# Side-chain swaps in a nanobody against a RadC-like JAB domain protein

The target is a RadC-like JAB domain-containing protein from Sphingobacterium.

Target sequence: MSHFVHTFSISSTVLTKKKEVLDYLNLRVPGILFTAIYLDDHLTYLFVKTKGRVSDLILLLLVQKGIVTQLLNSDVSNGNVDIPIIV

Starting nanobody, numbered sequentially along the chain: QVQLVESGGGLVQAGGSLRLSCAASGFTSSNYVMRWYRQAPGKEREWVAAIHWGSGITYYADSVKGRFTISRDNAKNTVYLQMNSLKPEDTAVYYCNVVDLSNFRRLTSYWGQGTQVTVSA

The two are predicted to dock like this:
Amino acid sequence: MSHFVHTFSISSTVLTKKKEVLDYLNLRVPGILFTAIYLDDHLTYLFVKTKGRVSDLILLLLVQKGIVTQLLNSDVSNGNVDIPIIV
Amino acid sequence: QVQLVESGGGLVQAGGSLRLSCAASGFTSSNYVMRWYRQAPGKEREWVAAIHWGSGITYYADSVKGRFTISRDNAKNTVYLQMNSLKPEDTAVYYCNVVDLSNFRRLTSYWGQGTQVTVSA
């Protein structure tokens, strides 16, 4: 069964309320398998792996929670994401 | 192997314009962020602008908003930084950087070698 990984840029303010935001998503988004948040210099990324194509729902919920959010990518994954680096 | 090559730097008078280029190779995904940083002598490196390759979404530091524009050319795997209304304070070595978002378990980043921009009063 194929899974999906959704990549968002989000406001860094989420880092001070991570548990609240992640709990909110887990309650309202069906099929979340796991999440990761990565702080990179001036951008904060949220990755969400799900069973279904729910990137629009996740985006809506984050915006409704008052979090500045942009969808960067949504793609199929089988749990192992290997993107070859081609020289 | 990921490689980044910057070009387009030079000497320009205040109020002038330059366009920097960053040619990238070695990627097969569109889920990455290309970034420009700059560093003046004796100062800390400063983030300038970013573009997410796949979506085209752009981000700017406050110090350059309205003056600099980041863009991409998909056919050439190249990111541009159009710098207008240049000020002496923009003098620095400009570096291209990329962060690969395709594997959230291992985010990796790569740096170019830099191109000098000098803005004379």

Every structure and outcome here is a computed prediction, not a laboratory measurement.

## Round 1: p.Arg105Trp

Q: The binder's Arg105, in CDR3, has no stable partner on the target. What does tryptophan do here?

A: Affinity is expected to stay about the same. Trp105 reaches target Ile83, apparently to little effect. The starting design remains the reference, the best so far and the basis for each swap.

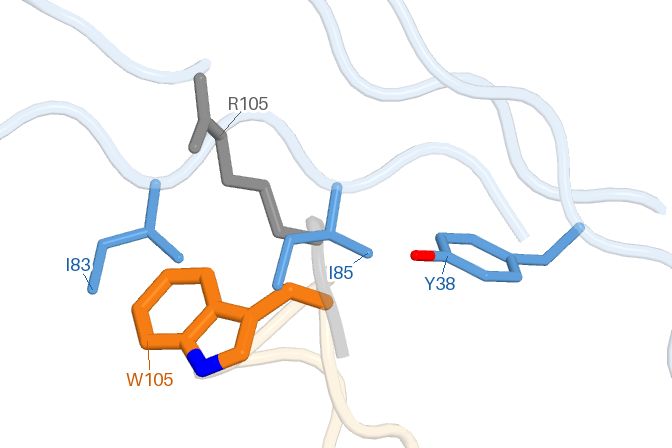
p.Arg105Trp, with the old side chain gray, the new one orange, and target Tyr38, Ile83 and Ile85 blue. The close-ups each come from a single predicted structure, whose polar contacts are dashed; the text counts only contacts that most of the models share.

## Round 2: p.Ser55Asn

Q: Ser55 in CDR2 grazes target Leu71 and Leu72. How does asparagine compare?

A: Predicted affinity holds level, so serine stays. Asn55 hydrogen-bonds to the backbone of both leucines, perhaps merely replacing bonds to water.

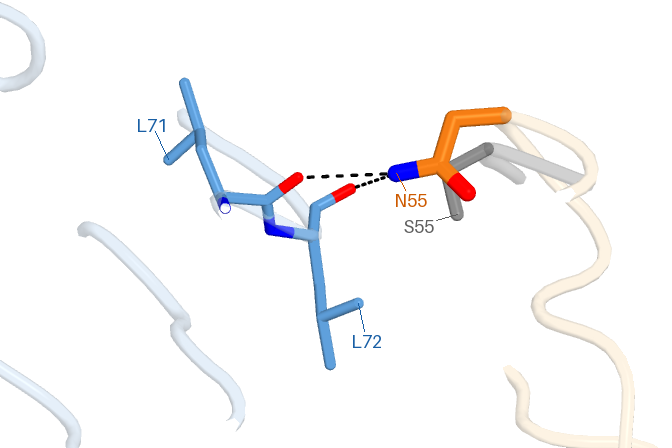
p.Ser55Asn beside target Leu71 and Leu72.

## Round 3: p.Leu101Val

Q: Leu101 in CDR3 rests against target Tyr45 and Phe47. What follows from shortening it to valine?

A: The swap is expected to reduce affinity sharply and is dropped. Val101 keeps Tyr45 but loses Phe47, suggesting that it takes leucine's reach to span both rings.

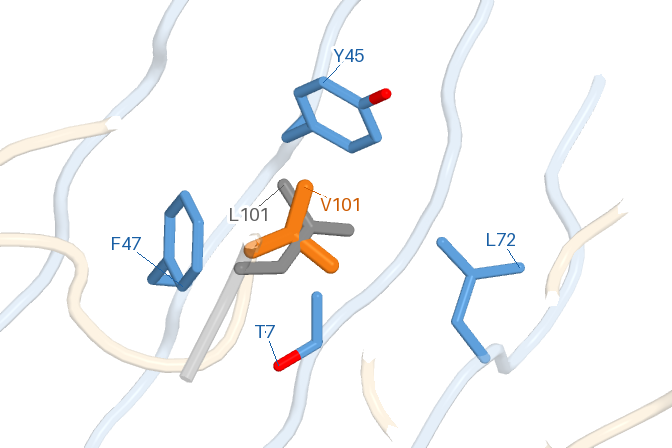
p.Leu101Val with target Thr7, Tyr45, Phe47 and Leu72.

## Round 4: p.Ser30Asn

Q: Ser30 in CDR1 brushes target Asn73. Does asparagine make a difference?

A: Little change in affinity is predicted, and the reference stands. Asn30 finds no lasting contact, so this position seems peripheral.

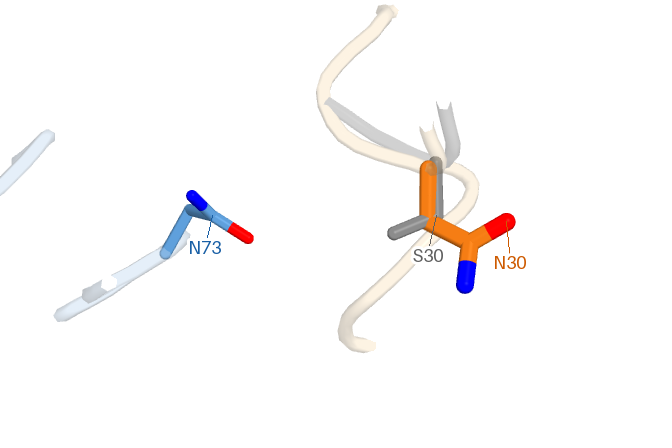
p.Ser30Asn near target Asn73.

## Round 5: p.Val33Met

Q: Val33 in CDR1 sits against target Tyr45. What happens with the longer methionine?

A: It is expected to enhance affinity, and this design becomes the reference. Met33 touches target Leu43 as well as Tyr45, probably filling hydrophobic space beyond valine's reach. Elsewhere, binder Ile57 gains contact with target Leu72, and binder Leu101 with target Thr7.

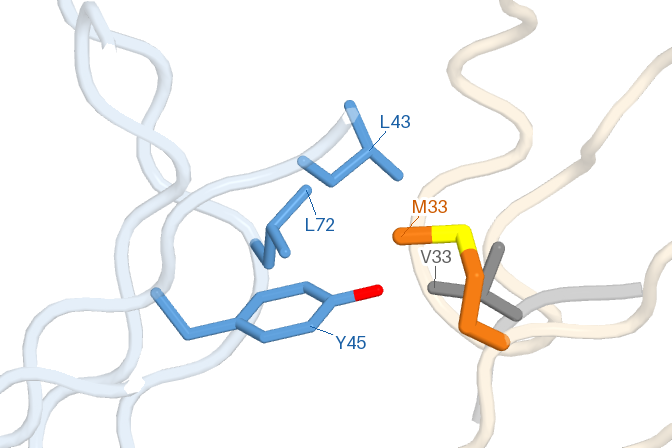
p.Val33Met with target Leu43, Tyr45 and Leu72.

## Round 6: p.His52Phe

Q: His52 in CDR2 leans on target Leu72. How does phenylalanine's ring fare?

A: It is expected to reduce affinity greatly, so histidine stays. The binder can no longer be placed reliably, leaving no contacts to interpret. Histidine's smaller size or ring nitrogens may matter.

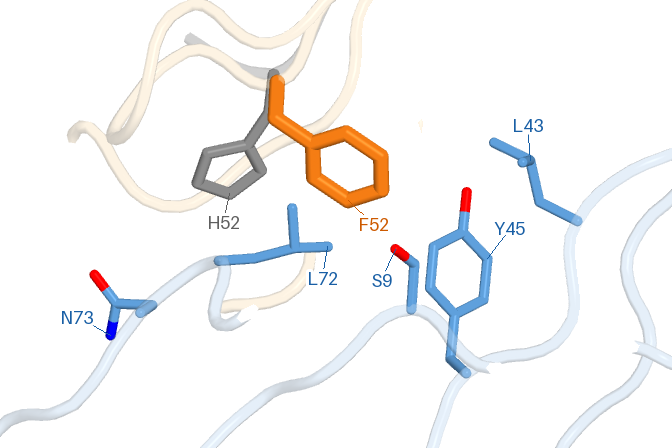
p.His52Phe laid onto the reference pose, with target Ser9, Leu43, Tyr45, Leu72 and Asn73.

## Round 7: p.His52Val/p.Phe104Val/p.Leu107Ile

Q: Binder His52 touches target Leu72. In CDR3, Phe104 contacts target Val5, Phe34, Phe47 and Lys49, with a backbone hydrogen bond to Tyr38, while Leu107 meets target Tyr38, Tyr45 and Phe47. What if all three become beta-branched?

A: Together the swaps are expected to reduce affinity steeply, and none is kept. No dependable binding arrangement emerges. Lost hydrophobic packing is plausible, but no single swap can be blamed.

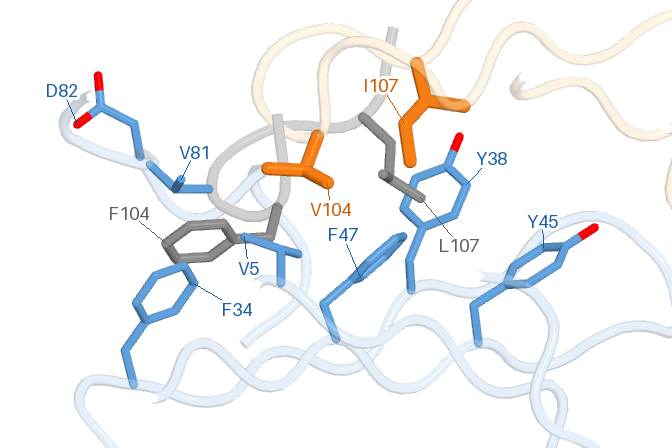
p.Phe104Val/p.Leu107Ile with target residues including Val5, Phe34, Tyr38, Tyr45 and Phe47.

## Round 8: p.Ser55Trp

Q: Ser55 in CDR2 now only skims target Leu72. What does a bulky tryptophan bring?

A: A large drop in predicted affinity, so serine remains. Trp55 lies against Leu72 and hydrogen-bonds to its backbone, while binder Ile57 loses touch with that leucine. Since asparagine is tolerated here, the large ring may be crowding the loop.

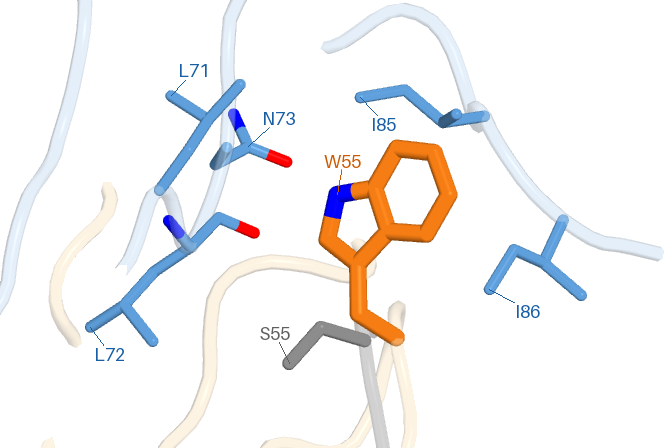
p.Ser55Trp with target Leu71, Leu72, Asn73, Ile85 and Ile86.

## Round 9: p.Ile57Val

Q: Ile57 in CDR2 contacts target Gln70 and Leu72. Does trimming it to valine matter?

A: Expected affinity is essentially unchanged, and isoleucine stays. Val57 keeps both partners, which may explain the tolerance, although binder Tyr59 loses its hydrogen bond to Gln70.

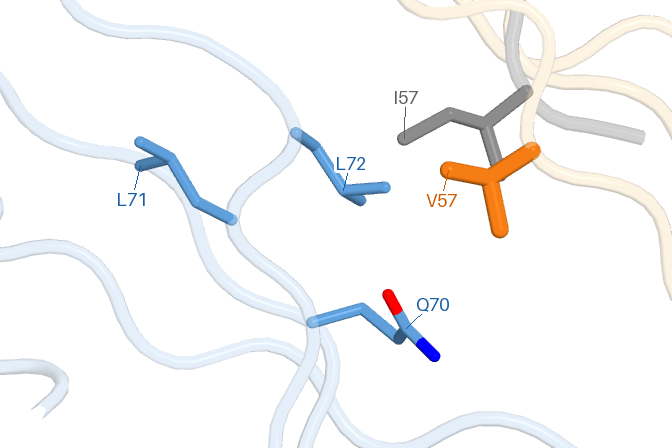
p.Ile57Val beside target Gln70, Leu71 and Leu72.

## Round 10: p.His52Asp

Q: What if CDR2's His52, which rests on target Leu72, becomes aspartate?

A: This is expected to reduce affinity severely and is discarded. The binder's placement becomes uncertain. With both a nonpolar ring and a small acid faring poorly, the site may need histidine's combination of shape and polarity.

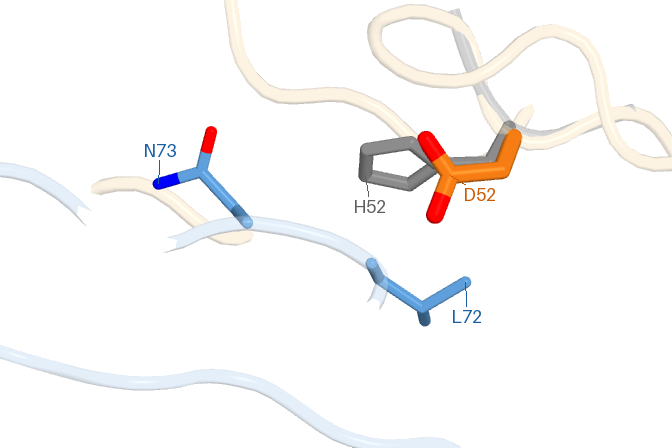
p.His52Asp laid onto the reference pose, near target Leu72 and Asn73.

## Round 11: p.Phe104Met

Q: Phe104 in CDR3 sits among target Val5, Phe34, Phe47 and Lys49, its backbone hydrogen-bonded to Tyr38. How does methionine compare?

A: Methionine is expected to enhance affinity and joins Met33 in the reference. Its partners are the same, so they do not explain the gain. A flexible chain might fit among them more comfortably than a rigid ring.

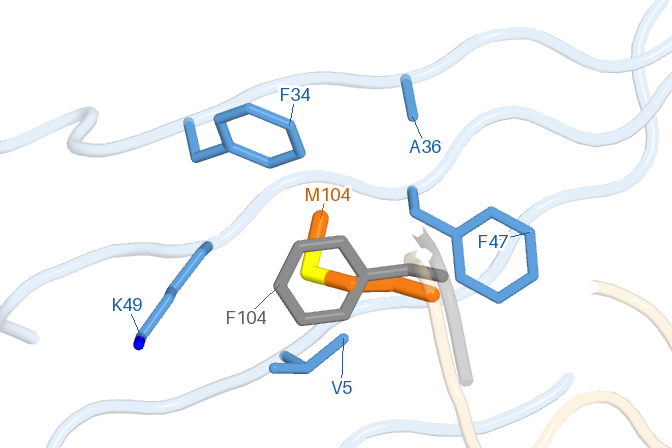
p.Phe104Met with target Val5, Phe34, Ala36, Phe47 and Lys49.

## Round 12: p.Ser30Gln/p.Met33Val/p.Asp100Phe

Q: In CDR1, Ser30 grazes target Asn73, and Met33 now contacts target Leu43, Tyr45 and Leu72. Asp100 in CDR3 has no consistent partner. What do glutamine, valine and phenylalanine do in their places?

A: The combination is expected to reduce affinity heavily, so the reference holds. The complex cannot be modelled with confidence. Restoring valine undoes the favorable swap of round 5 and may contribute, but the three effects cannot be separated.

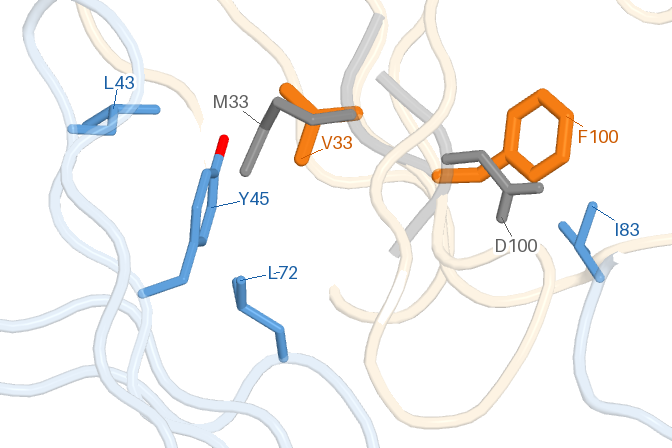
p.Met33Val/p.Asp100Phe laid onto the reference pose, with target Leu43, Tyr45, Leu72 and Ile83.

## Round 13: p.Ser30Asn/p.Arg35Lys/p.Arg105Trp

Q: In CDR1, Ser30 brushes target Asn73, and Arg35 forms a salt bridge with target Asp40. Arg105 in CDR3 now touches target Phe34, its backbone hydrogen-bonded to Tyr38. What do asparagine, lysine and tryptophan do together?

A: They are expected to enhance affinity, and all three enter the reference. Asn30 has no stable contact, and Lys35 preserves the salt bridge. Trp105 loses the Tyr38 bond but lies against target Phe34 and Pro84, while binder Met104 adds target Thr35.

The broader packing may help, yet no swap can claim the credit. Asn30 and Trp105 are each neutral in the starting design, and Lys35 has no separate test.

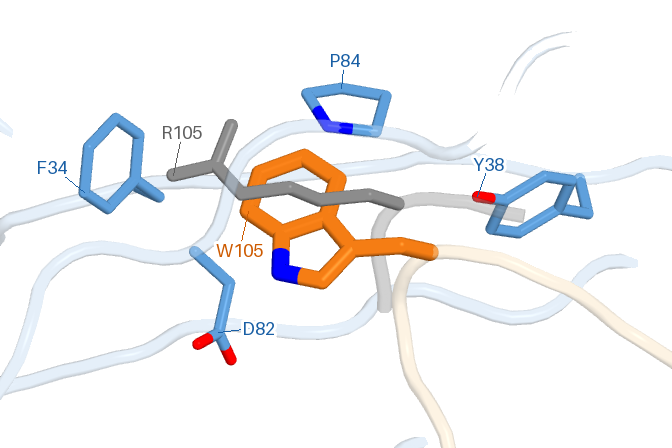
p.Arg105Trp with target Phe34, Tyr38, Asp82 and Pro84.

## Round 14: p.Ile57Leu

Q: Ile57 in CDR2 now touches only target Gln70. What changes with its isomer, leucine?

A: Predicted affinity is about equal, so the swap is not adopted. Leu57 also meets Gln70, suggesting that branching matters little here.

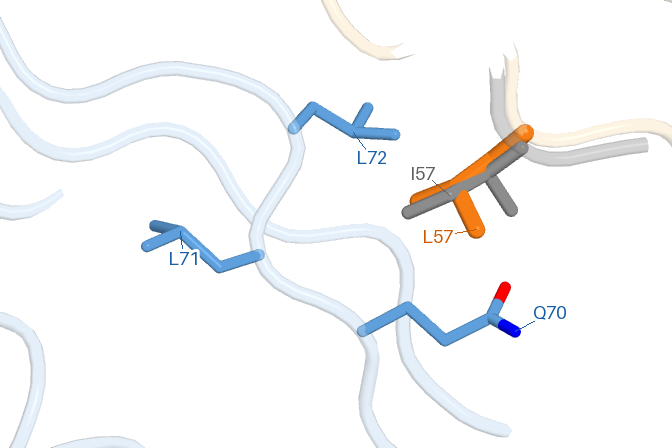
p.Ile57Leu beside target Gln70, Leu71 and Leu72.

## Round 15: p.Leu107Asp

Q: Leu107 in CDR3 nestles against target Tyr38, Tyr45 and Phe47. How does aspartate fare?

A: It is expected to reduce affinity drastically, and leucine stays. Asp107 makes no lasting contact, probably because a carboxylate prefers water to this aromatic surface. Binder Met33 also loses target Leu72, and binder Met104 loses target Val5 and Phe34. New contacts, from Met104 to target Tyr38 and from framework Trp47 to target Asp41, apparently do not compensate.

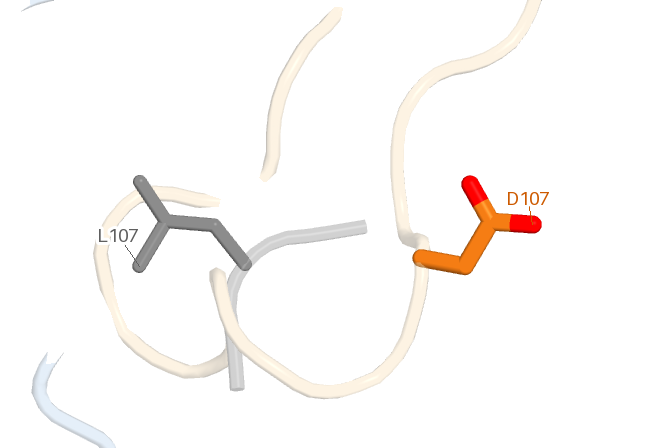
p.Leu107Asp, with the old binder laid onto the new pose and no target residue close enough to draw.

## Round 16: p.Asn31Thr

Q: Asn31 in CDR1 hydrogen-bonds to target Thr7 and rests against Asn73. What does threonine, also polar, do here?

A: The swap is expected to reduce affinity and is set aside. Thr31 only grazes target Asn73 and Asp75. The Thr7 bond is gone, likely because the hydroxyl lacks the amide's reach.

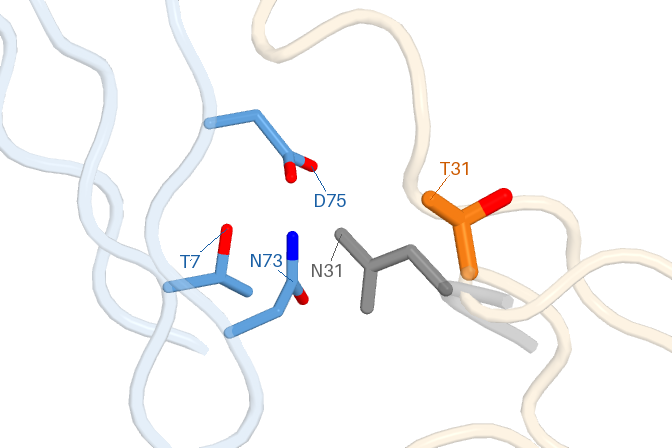
p.Asn31Thr with target Thr7, Asn73 and Asp75.

## Round 17: p.Met104Gln

Q: Met104 in CDR3 contacts target Val5, Phe34, Thr35, Phe47 and Lys49, with a backbone hydrogen bond to Tyr38. How does the similarly sized glutamine compare?

A: Glutamine is expected to reduce affinity, so methionine remains. Gln104 gains a hydrogen bond to target Asp82 but loses Thr35 and Lys49. Binder Trp105 gains a backbone bond to target Tyr38 and leaves Pro84. The new bonds probably cannot repay the lost packing and the cost of an amide in nonpolar surroundings.

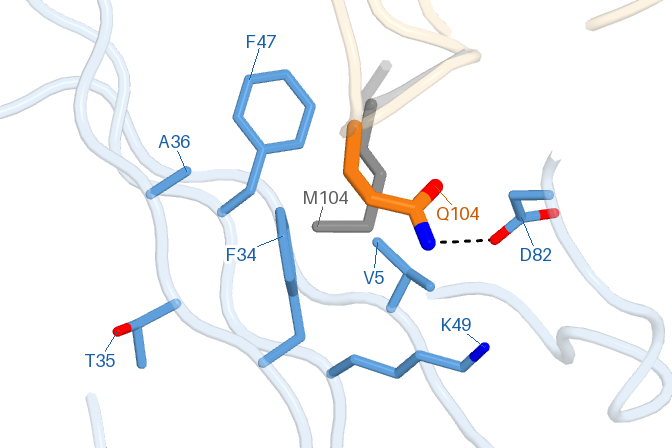
p.Met104Gln with target residues including Val5, Phe34, Thr35, Phe47, Lys49 and Asp82.

## What the predictions favor

The best design carries p.Ser30Asn/p.Val33Met/p.Arg35Lys/p.Phe104Met/p.Arg105Trp. This set is expected to enhance affinity greatly over the start, and its interface is modelled with confidence.

Final sequence: QVQLVESGGGLVQAGGSLRLSCAASGFTSNNYMMKWYRQAPGKEREWVAAIHWGSGITYYADSVKGRFTISRDNAKNTVYLQMNSLKPEDTAVYYCNVVDLSNMWRLTSYWGQGTQVTVSA

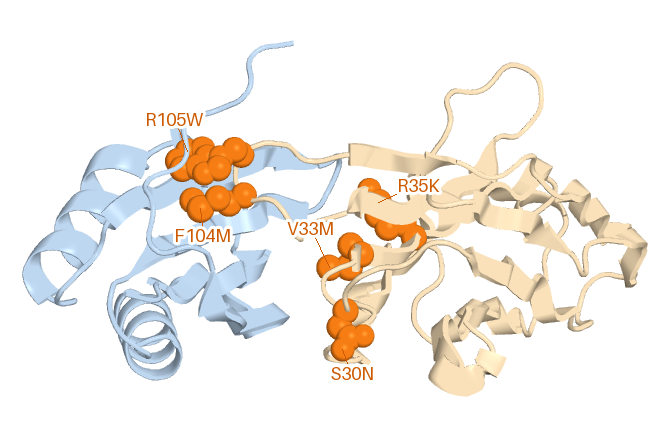
The whole final complex, with the target pale blue, the binder pale orange and the side chains that differ from the start as orange spheres.

The predictions favor hydrophobic side chains with enough reach to cover the target's strands around Phe34, Tyr38, Tyr45 and Phe47. The binder supplies methionine at 33 and 104 and leucine at 101 and 107, with Trp105 extending to target Pro84.

Around this core, the favored design has binder Asn31 bonded to target Thr7, a positive charge at 35 facing target Asp40, and His52 against target Leu72. Its untested aromatics also take part: Tyr37 hydrogen-bonds to target Asp41, Trp47 rests on target His42, and Tyr59 hydrogen-bonds to target Ser9 and Gln70. Binder positions 30 and 55 accept serine or asparagine, and 57 accepts isoleucine, valine or leucine.

The predictions disfavor replacing His52, shortening 31 or 101, placing a bulky ring at 55, and putting a polar amide at 104 or an acid at 107. In these rounds, an added hydrogen bond is not enough to raise predicted affinity.